Biochemist: The target is a bacterial VapC family toxin, and its mostly helical site mixes greasy side chains with charged and amide ones. How does a binder cover the first kind without stripping water from the second and leaving them unpaired?

The target sequence is MKQQNGKEYKYLLDSSAFFALFEDEAGAATVQELLAKAQKGDIIIFSSFVSYTEVFYVTYQEEGEEEAQRRVNLMKRLTIKRVDSSEELGLIAGKLKATEKISFADAWVAATAIMLDAILVHKDPEFEALEDELEMLKLPYKKS

The starting minibinder, 77 residues long, is MKIKEEDFFEAGITNEQIELMKKEIILTESSLEAESGNAIVLIELRLEQKKEAQEEGKEDVQELIEAYEKALKLLKQ

The predicted pose of the binder on its target:
Amino acid sequence: MKQQNGKEYKYLLDSSAFFALFEDEAGAATVQELLAKAQKGDIIIFSSFVSYTEVFYVTYQEEGEEEAQRRVNLMKRLTIKRVDSSEELGLIAGKLKATEKISFADAWVAATAIMLDAILVHKDPEFEALEDELEMLKLPYKKS
Amino acid sequence: MKIKEEDFFEAGITNEQIELMKKEIILTESSLEAESGNAIVLIELRLEQKKEAQEEGKEDVQELIEAYEKALKLLKQ
């Protein structure tokens, strides 16, 4: 058996999970454990196309263009499947944006998790409004 | 390609260095393979961060830097 029963075999990493990994913040070990499982074929890890844009622009603002490109290149080398936009996905994201207090980027991330029936991995309190609509793995918000 | 702990020792990585790396990188015999792009990516990321921190005088992590450099050489061969 390659899979456990239920929805726990698919995960989607929000940008906040990537930053936890890259900055060695609280939750970095959890993201590494998921990556190890994905490499073994036990789970599938996805990311939204918007997370690449977010990592790029946030890193650009803080560290400059060279480091921003380096981090995006690192994301491309991880055992993660990128999910690009589609009309169907965009309408799901649009409905979320229209009905919830979340950013446009977070609406795409959440829509992707909903469409794939994946567990959303995040450390962004904004997603807590969606706990009734999708399963989440919340990373610690701050190290103590 | 599979990497075993014996390969780490042949590369000159000590037990102490392995334990230092394990605090930041998951290195299990059953899950660490030579085709593990995730391990290489994470080690490259951590190595650069440690070098910058040491150059800025924020941390003294020379032993860990050396461990990561040896591990990368082994994994990228």
């Amino acid at each position: 058996m390659k899979q456990q029963n239920g929805k726990e075999y698919k995960y989607l990493l929000d940008s906040s999970a990537f930053f936890a990994l890259f900055e060695d913040e609280a939750g970095a070990a959890t993201v590494q454990e998921l990556l190890a499982k994905a490499q073994k074929g036990d789970i599938i890890i996805f990311s939204s196309f918007v997370s690449y844009t977010e990592v790029f622009y946030v890193t650009y603002q803080e560290e400059g263009e060279e480091e921003a490109q380096r981090r995006v290149n690192l994301m491309k080398r991880l055992t993660i499947k990128r999910v690009d936009s589609s009309e169907e996905l965009g309408l799901i994201a649009g409905k979320l944006k229209a009905t919830e207090k979340i950013s446009f980027a977070d609406a795409w991330v959440a829509a992707t998790a909903i469409m794939l029936d994946a567990i959303l991995v995040h450390k962004d309190p904004e997603f807590e409004a969606l706990e009734d609509e999708l399963e989440m793995l919340k990373l610690p918000y701050k190290k103590s | 390609m599979k990497i075993k702990e014996e390969d780490f020792f042949e590369a000159g990585i000590t037990n102490e260095q392995i334990e230092l790396m394990k605090k930041e990188i998951i290195l299990t015999e059953s899950s660490l393979e030579a085709e593990s792009g995730n391990a290489i990516v994470l080690i490259e990321l951590r190595l650069e961060q440690k070098k910058e921190a040491q150059e800025e005088g924020k941390e003294d992590v020379q032993e860990l830097i050396e461990a990561y450099e040896k591990a990368l050489k082994l994994l990228k061969q």

Structural biologist: We can explore that only in models. Every structure here is computed, and every verdict on binding is a prediction from a modeled interface, not a measurement.

Biochemist: What happens with Ser36Phe/Leu45Ile, both in the binder's third helix?

Structural biologist: The starting design has no reliable placement on the target, so neither old residue has a known partner. The prediction is essentially unchanged, and the variant's position is just as uncertain.

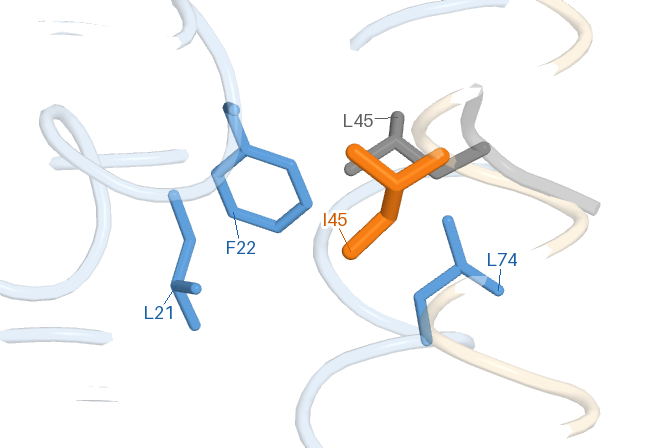
Leu45Ile near target Leu21, Phe22 and Leu74, with the old side chain gray, the new one orange and the target's residues blue. The close-ups each come from a single predicted structure, whose polar contacts are dashed; a bond that most other predictions lack is treated as absent in the text.

Biochemist: And Ile25Gly/Leu27Thr, in the loop before that helix?

Structural biologist: Neither original residue has contacts we can trust. This is a predicted loss. Two hydrophobic side chains are gone, but with the binding mode still undefined, contacts cannot explain it.

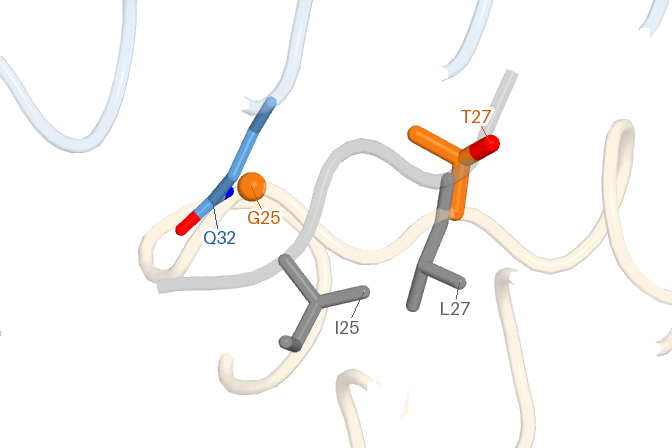
Ile25Gly/Leu27Thr with target Gln32.

Biochemist: What about Glu24Leu/Ser36Arg, in the second and third helices?

Structural biologist: The old partners are again unknown. The variant comes out behind in the prediction and finds no dependable position either.

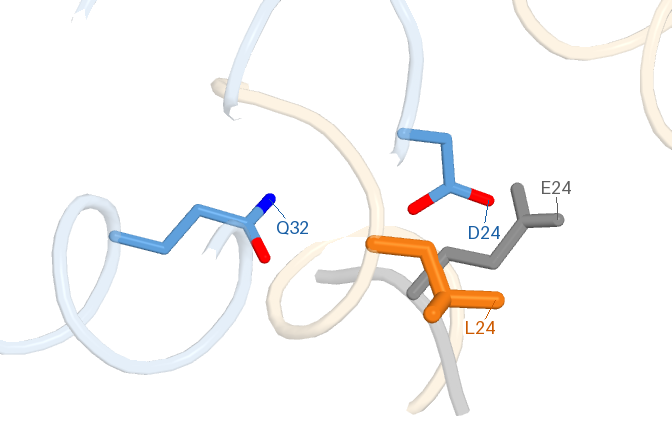
Glu24Leu with target Asp24 and Gln32.

Biochemist: How does Glu35Arg/Leu45Ser/Arg46Gln fare?

Structural biologist: Binder Glu35 ends the loop and the other two lie in the third helix, all without established contacts. The combination is predicted to destabilize the complex. Its placement stays unresolved, so I cannot single out a cause.

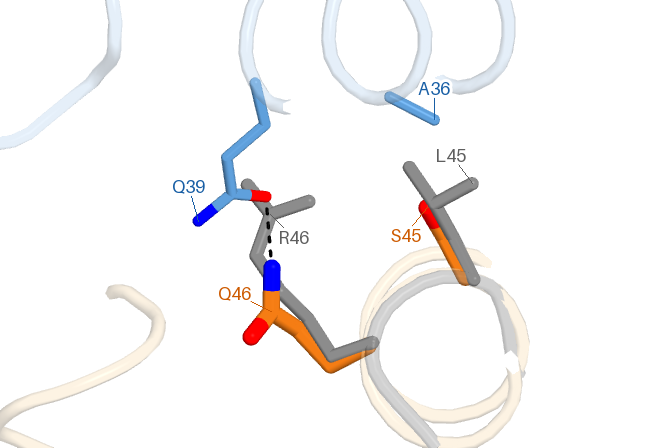
Arg46Gln and Leu45Ser with target Ala36 and Gln39, the old binder laid onto the new pose.

Biochemist: Suppose the third helix takes Leu45Ile/Glu48Gln.

Structural biologist: Neither old side chain has an assignable partner. The result is a predicted gain, and this becomes the parent sequence. The binder now settles on the target, with Ile45 against target Leu21 and Phe22, and Gln48 against target Arg70. Isoleucine suits that greasy patch, while losing a negative charge may ease the approach to nearby target Glu67. Ile45 brought no benefit alongside Phe36, which hints that Gln48 matters, but neither change is isolated.

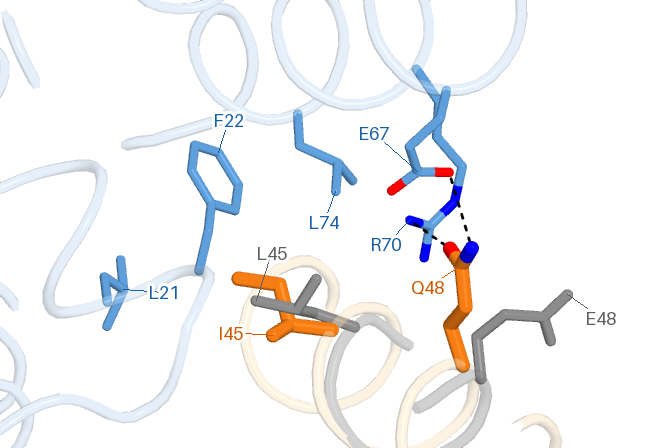
Leu45Ile/Glu48Gln with target Leu21, Phe22, Glu67, Arg70 and Leu74.

Biochemist: From that parent, what does Ile25Gln do in the loop?

Structural biologist: Binder Ile25 only grazes target Gln32. Even so, glutamine comes out behind in the prediction, and the binding mode becomes uncertain again. So light a contact hardly explains that; perhaps isoleucine helps shape the loop.

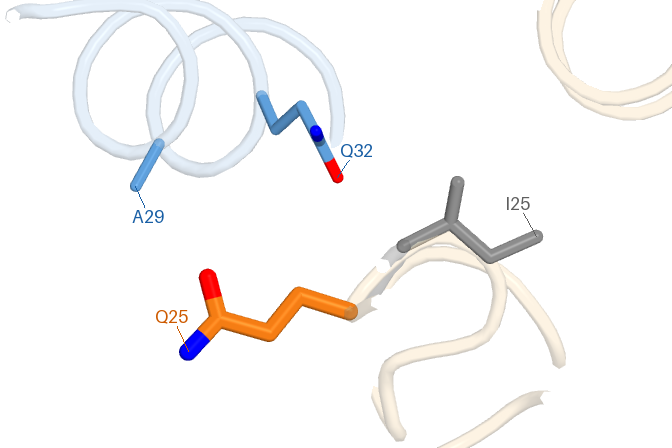
Ile25Gln with target Ala29 and Gln32, the variant laid onto the earlier design's pose.

Biochemist: And Glu24Leu by itself?

Structural biologist: Binder Glu24, at the end of the second helix, makes a backbone hydrogen bond to target Gln32. The change is predicted to destabilize the complex, and no reliable placement survives. Leucine has the same backbone groups, so that bond alone does not account for it.

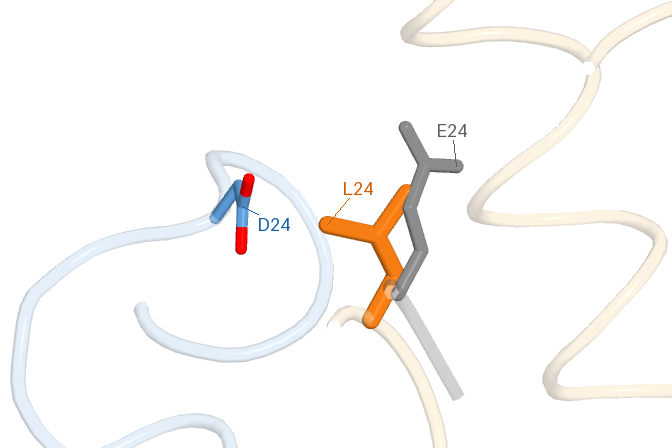
Glu24Leu with target Asp24.

Biochemist: What comes of Ile26Arg/Gln48Tyr?

Structural biologist: In the binder's loop, Ile26 rests on target Gln32 and Glu33 and bonds to Gln32 through its backbone. Binder Gln48 lies against target Arg70. Replacing both gives a predicted loss, with no trustworthy arrangement left. Either larger side chain might disturb the fit.

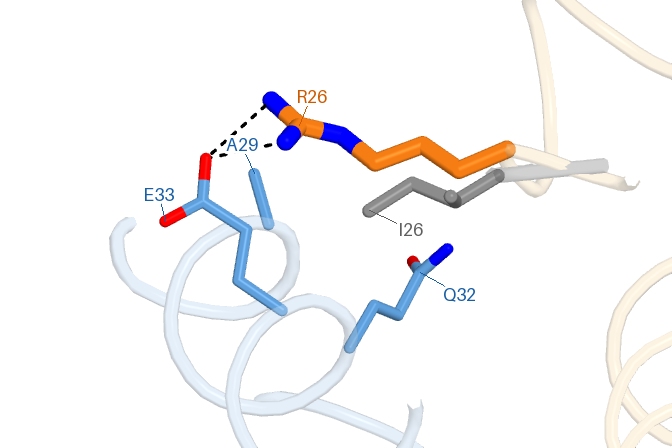
Ile26Arg with target Ala29, Gln32 and Glu33.

Biochemist: Further along the third helix, what about Gln49Leu?

Structural biologist: Binder Gln49 hydrogen-bonds to the backbone of target Phe22. Leucine is predicted to stabilize the complex and joins the parent sequence. It lies against target Glu23, while binder Ile25 now sits more fully on target Gln32. An exposed hydrogen bond competes with water, so covering the carbon portion of a side chain may be worth more. Leucine also favors helices.

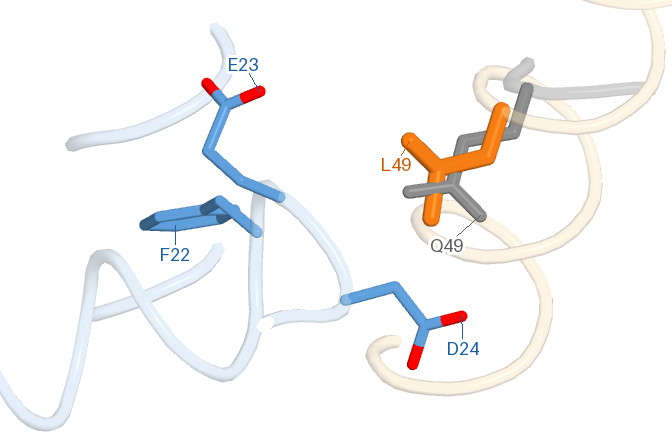
Gln49Leu with target Phe22, Glu23 and Asp24.

Biochemist: Then Ile45His/Leu49Lys, one helical turn apart?

Structural biologist: Binder Ile45 covers target Leu21 and Phe22, and Leu49 touches target Glu23. Here the predicted loss is large. His45 bonds to the Phe22 backbone and contacts Phe22 and target Leu74, but leaves Leu21. Lys49 forms a salt bridge with target Glu63, yet sits close to positive Arg71. Elsewhere, binder Glu24 approaches the like-charged target Asp24, and binder Ser36 loses its bond to target Gln39. The new polar contacts probably cannot repay the lost hydrophobic cover and added repulsion.

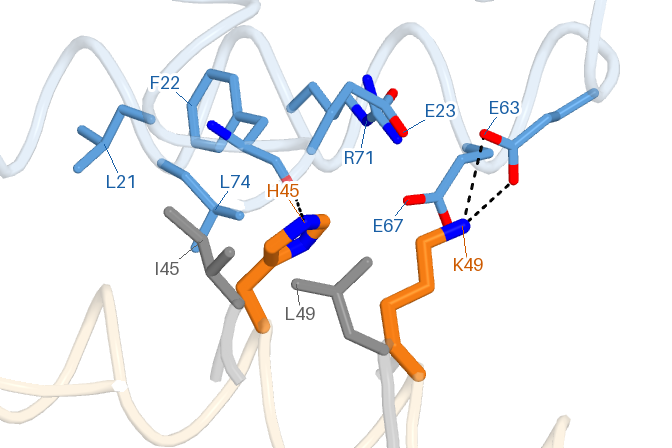
Ile45His/Leu49Lys with target Leu21, Phe22, Glu23, Glu63, Glu67, Arg71 and Leu74.

Biochemist: Back in the loop, how does Ile25His/Ser30Tyr do?

Structural biologist: Binder Ile25 leans on target Gln32, and the Ser30 backbone bonds to target Gln39. The pair comes out behind in the prediction. His25 touches target Ala29 and makes a backbone bond to Gln32, while Tyr30 spreads over target Ala36, Lys37 and Lys40. But binder Ile26 loses its hold on target Gln32 and Glu33, so the rings may be displacing the loop.

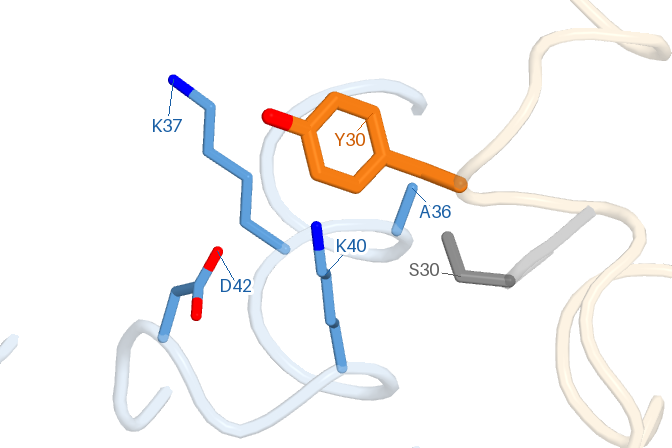
Ser30Tyr with target Ala36, Lys37, Lys40 and Asp42, the old binder laid onto the new pose.

Biochemist: What does Ile25Gly do alone?

Structural biologist: It removes the side chain resting on target Gln32, and the outcome is a predicted loss. Gly25 bonds to Gln32 through its backbone, and binder Glu44 gains a salt bridge with target Arg77, but binder Ile26 again lets go. In this parent, isoleucine may help hold its neighbor in place.

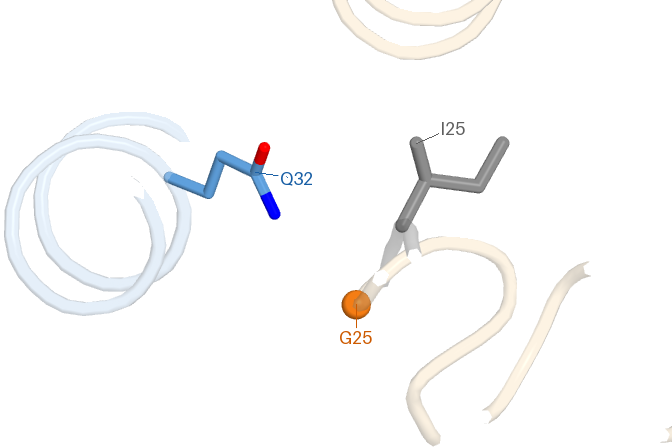
Ile25Gly with target Gln32.

Biochemist: And Asn15Glu/Ile25Gly/Glu33Gly together?

Structural biologist: Binder Asn15, in the second helix, has no persistent target contact. In the loop, Ile25 rests on target Gln32, and the binder's Glu33 just brushes target Gln39. This variant comes out far ahead in the prediction, and all three changes enter the parent sequence. Neither Glu15 nor Gly33 keeps a steady contact. Gly25 makes its backbone bond to Gln32 and Ile26 lets go as before, but now binder Thr28 and Ser30 hydrogen-bond to the target's Glu33, and the Ser30 backbone bonds to target Lys40. Gly25 alone was unfavorable, so at least one companion change matters. Two glycines may let the loop bend into a better-bonded shape, though Glu15 could also contribute.

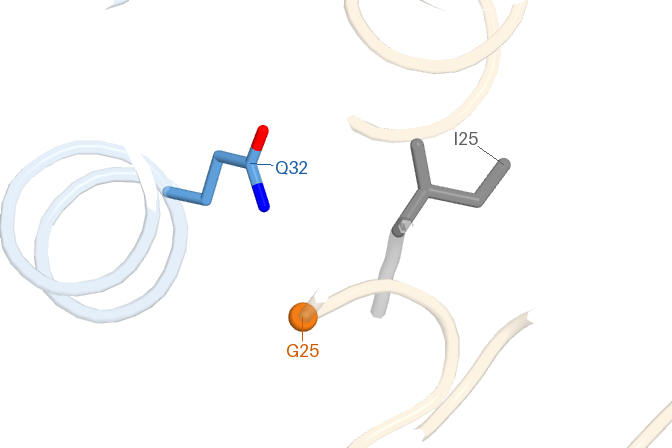
Ile25Gly with target Gln32.

Biochemist: On that background, what about Leu32Tyr/Gln48Lys?

Structural biologist: The backbone of binder loop residue Leu32 bonds to target Lys40, and Gln48 now both touches and hydrogen-bonds to target Arg70. The changes are predicted to destabilize the complex greatly. Lys48 forms salt bridges with target Glu63 and Glu67, but Tyr32 has no lasting contact. Binder Gly37, Asn38 and Leu42 also lose contacts with target Gln39, Thr79 and Leu35, respectively. The loop and helix seem to shift, and either change could be responsible.

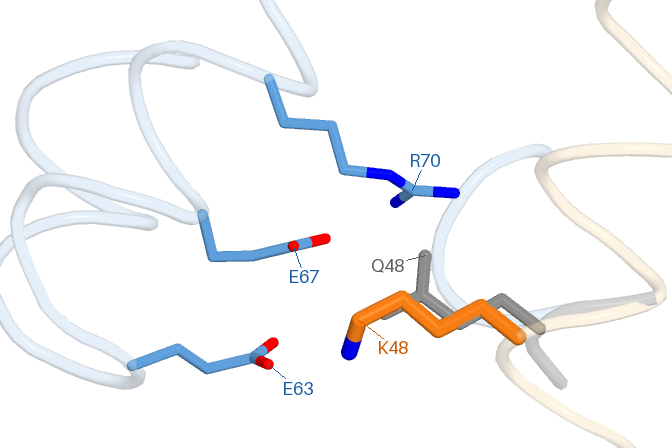
Gln48Lys with target Glu63, Glu67 and Arg70.

Biochemist: How about Gln48Arg alone?

Structural biologist: It replaces the same amide bonded to target Arg70, and the prediction stays about level, so the parent keeps glutamine. Arg48 forms a salt bridge with target Glu67 but brings its positive charge close to Arg70. Attraction and repulsion plausibly cancel.

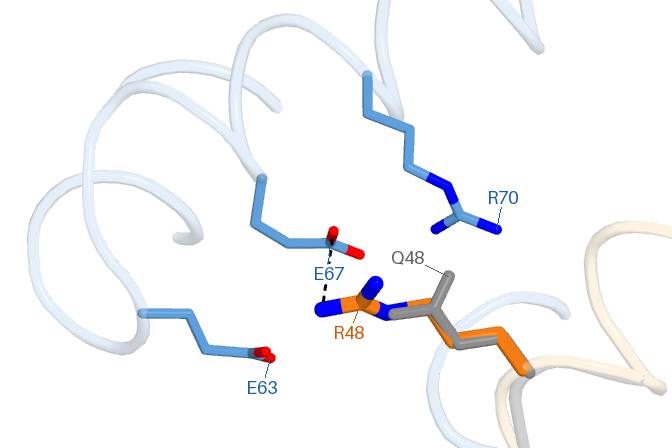
Gln48Arg with target Glu63, Glu67 and Arg70.

Biochemist: And Ser30Asn/Ala34Trp in the loop?

Structural biologist: Binder Ser30 bonds to target Glu33 and Lys40, while Ala34 nestles against target Gln39 and Lys40. The variant falls far behind in the prediction. Asn30 keeps a bond to Glu33, but Trp34 finds no stable partner. Binder residues 30 and 32 lose their backbone bonds to Lys40, Gly37 loses its bond to Gln39, and Leu42 leaves target Leu35. Tryptophan may be too bulky for alanine's place, though asparagine could share the blame.

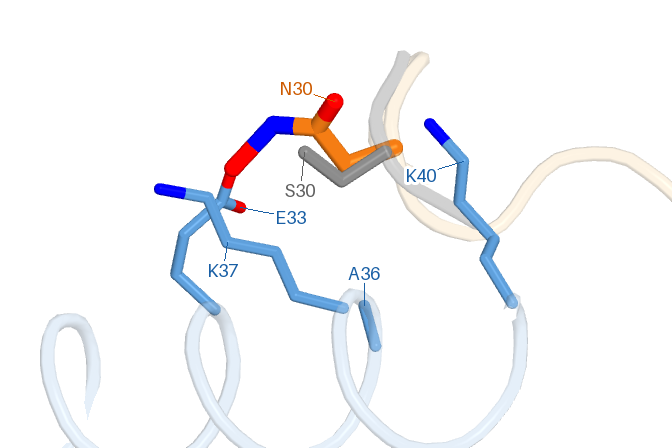
Ser30Asn with target Glu33, Ala36, Lys37 and Lys40.

Biochemist: Which design is best overall?

Structural biologist: The one carrying Asn15Glu/Ile25Gly/Glu33Gly/Leu45Ile/Glu48Gln/Gln49Leu. It shows a large predicted gain over the start, with a confidently modeled interface.

Its sequence is MKIKEEDFFEAGITEEQIELMKKEGILTESSLGAESGNAIVLIEIRLQLKKEAQEEGKEDVQELIEAYEKALKLLKQ

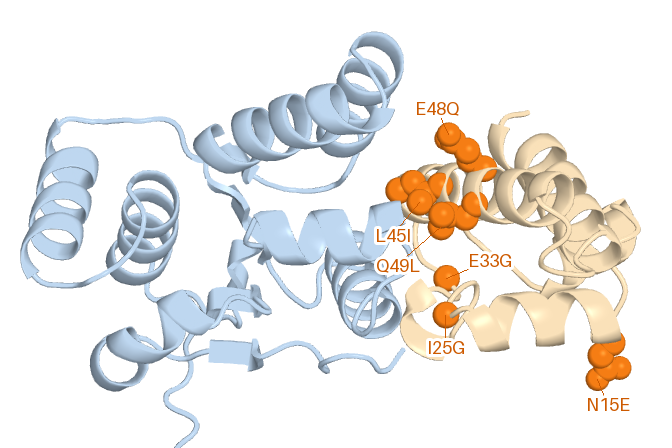
The whole final complex, with the target pale blue, the binder pale orange and side chains that differ from the start as orange spheres.

Biochemist: So what does this target want from a binder?

Structural biologist: The predictions favor a helix with an aliphatic face and polar edges. Binder Val41, Leu42 and Ile45 cover target Leu21, Phe22, Leu35, Leu74 and Leu78, and Leu49 now rests on target Asp24. Around them, binder Glu44 pairs with target Arg77, Arg46 pairs with target Asp24, and Asn38 bonds to target Thr79 and the Leu35 backbone. Position 48, between opposite target charges, does equally well with glutamine or arginine.

They also favor a closely fitting loop. The binder's backbone at 24, 25, 30, 32 and 37 bonds to target Gln32, Gln39 and Lys40, the small hydroxyl side chains Thr28 and Ser30 meet target Glu33, and Ala34 tucks in. Glycine at 25 is favored only alongside Gly33 and Glu15.

The models argue against leucine at binder position 24, against making 45 and 49 polar together, and against aromatic bulk in the loop, although those rings always came with another change. A new salt bridge offers no assured predicted gain when it brings like charges together or existing contacts give way.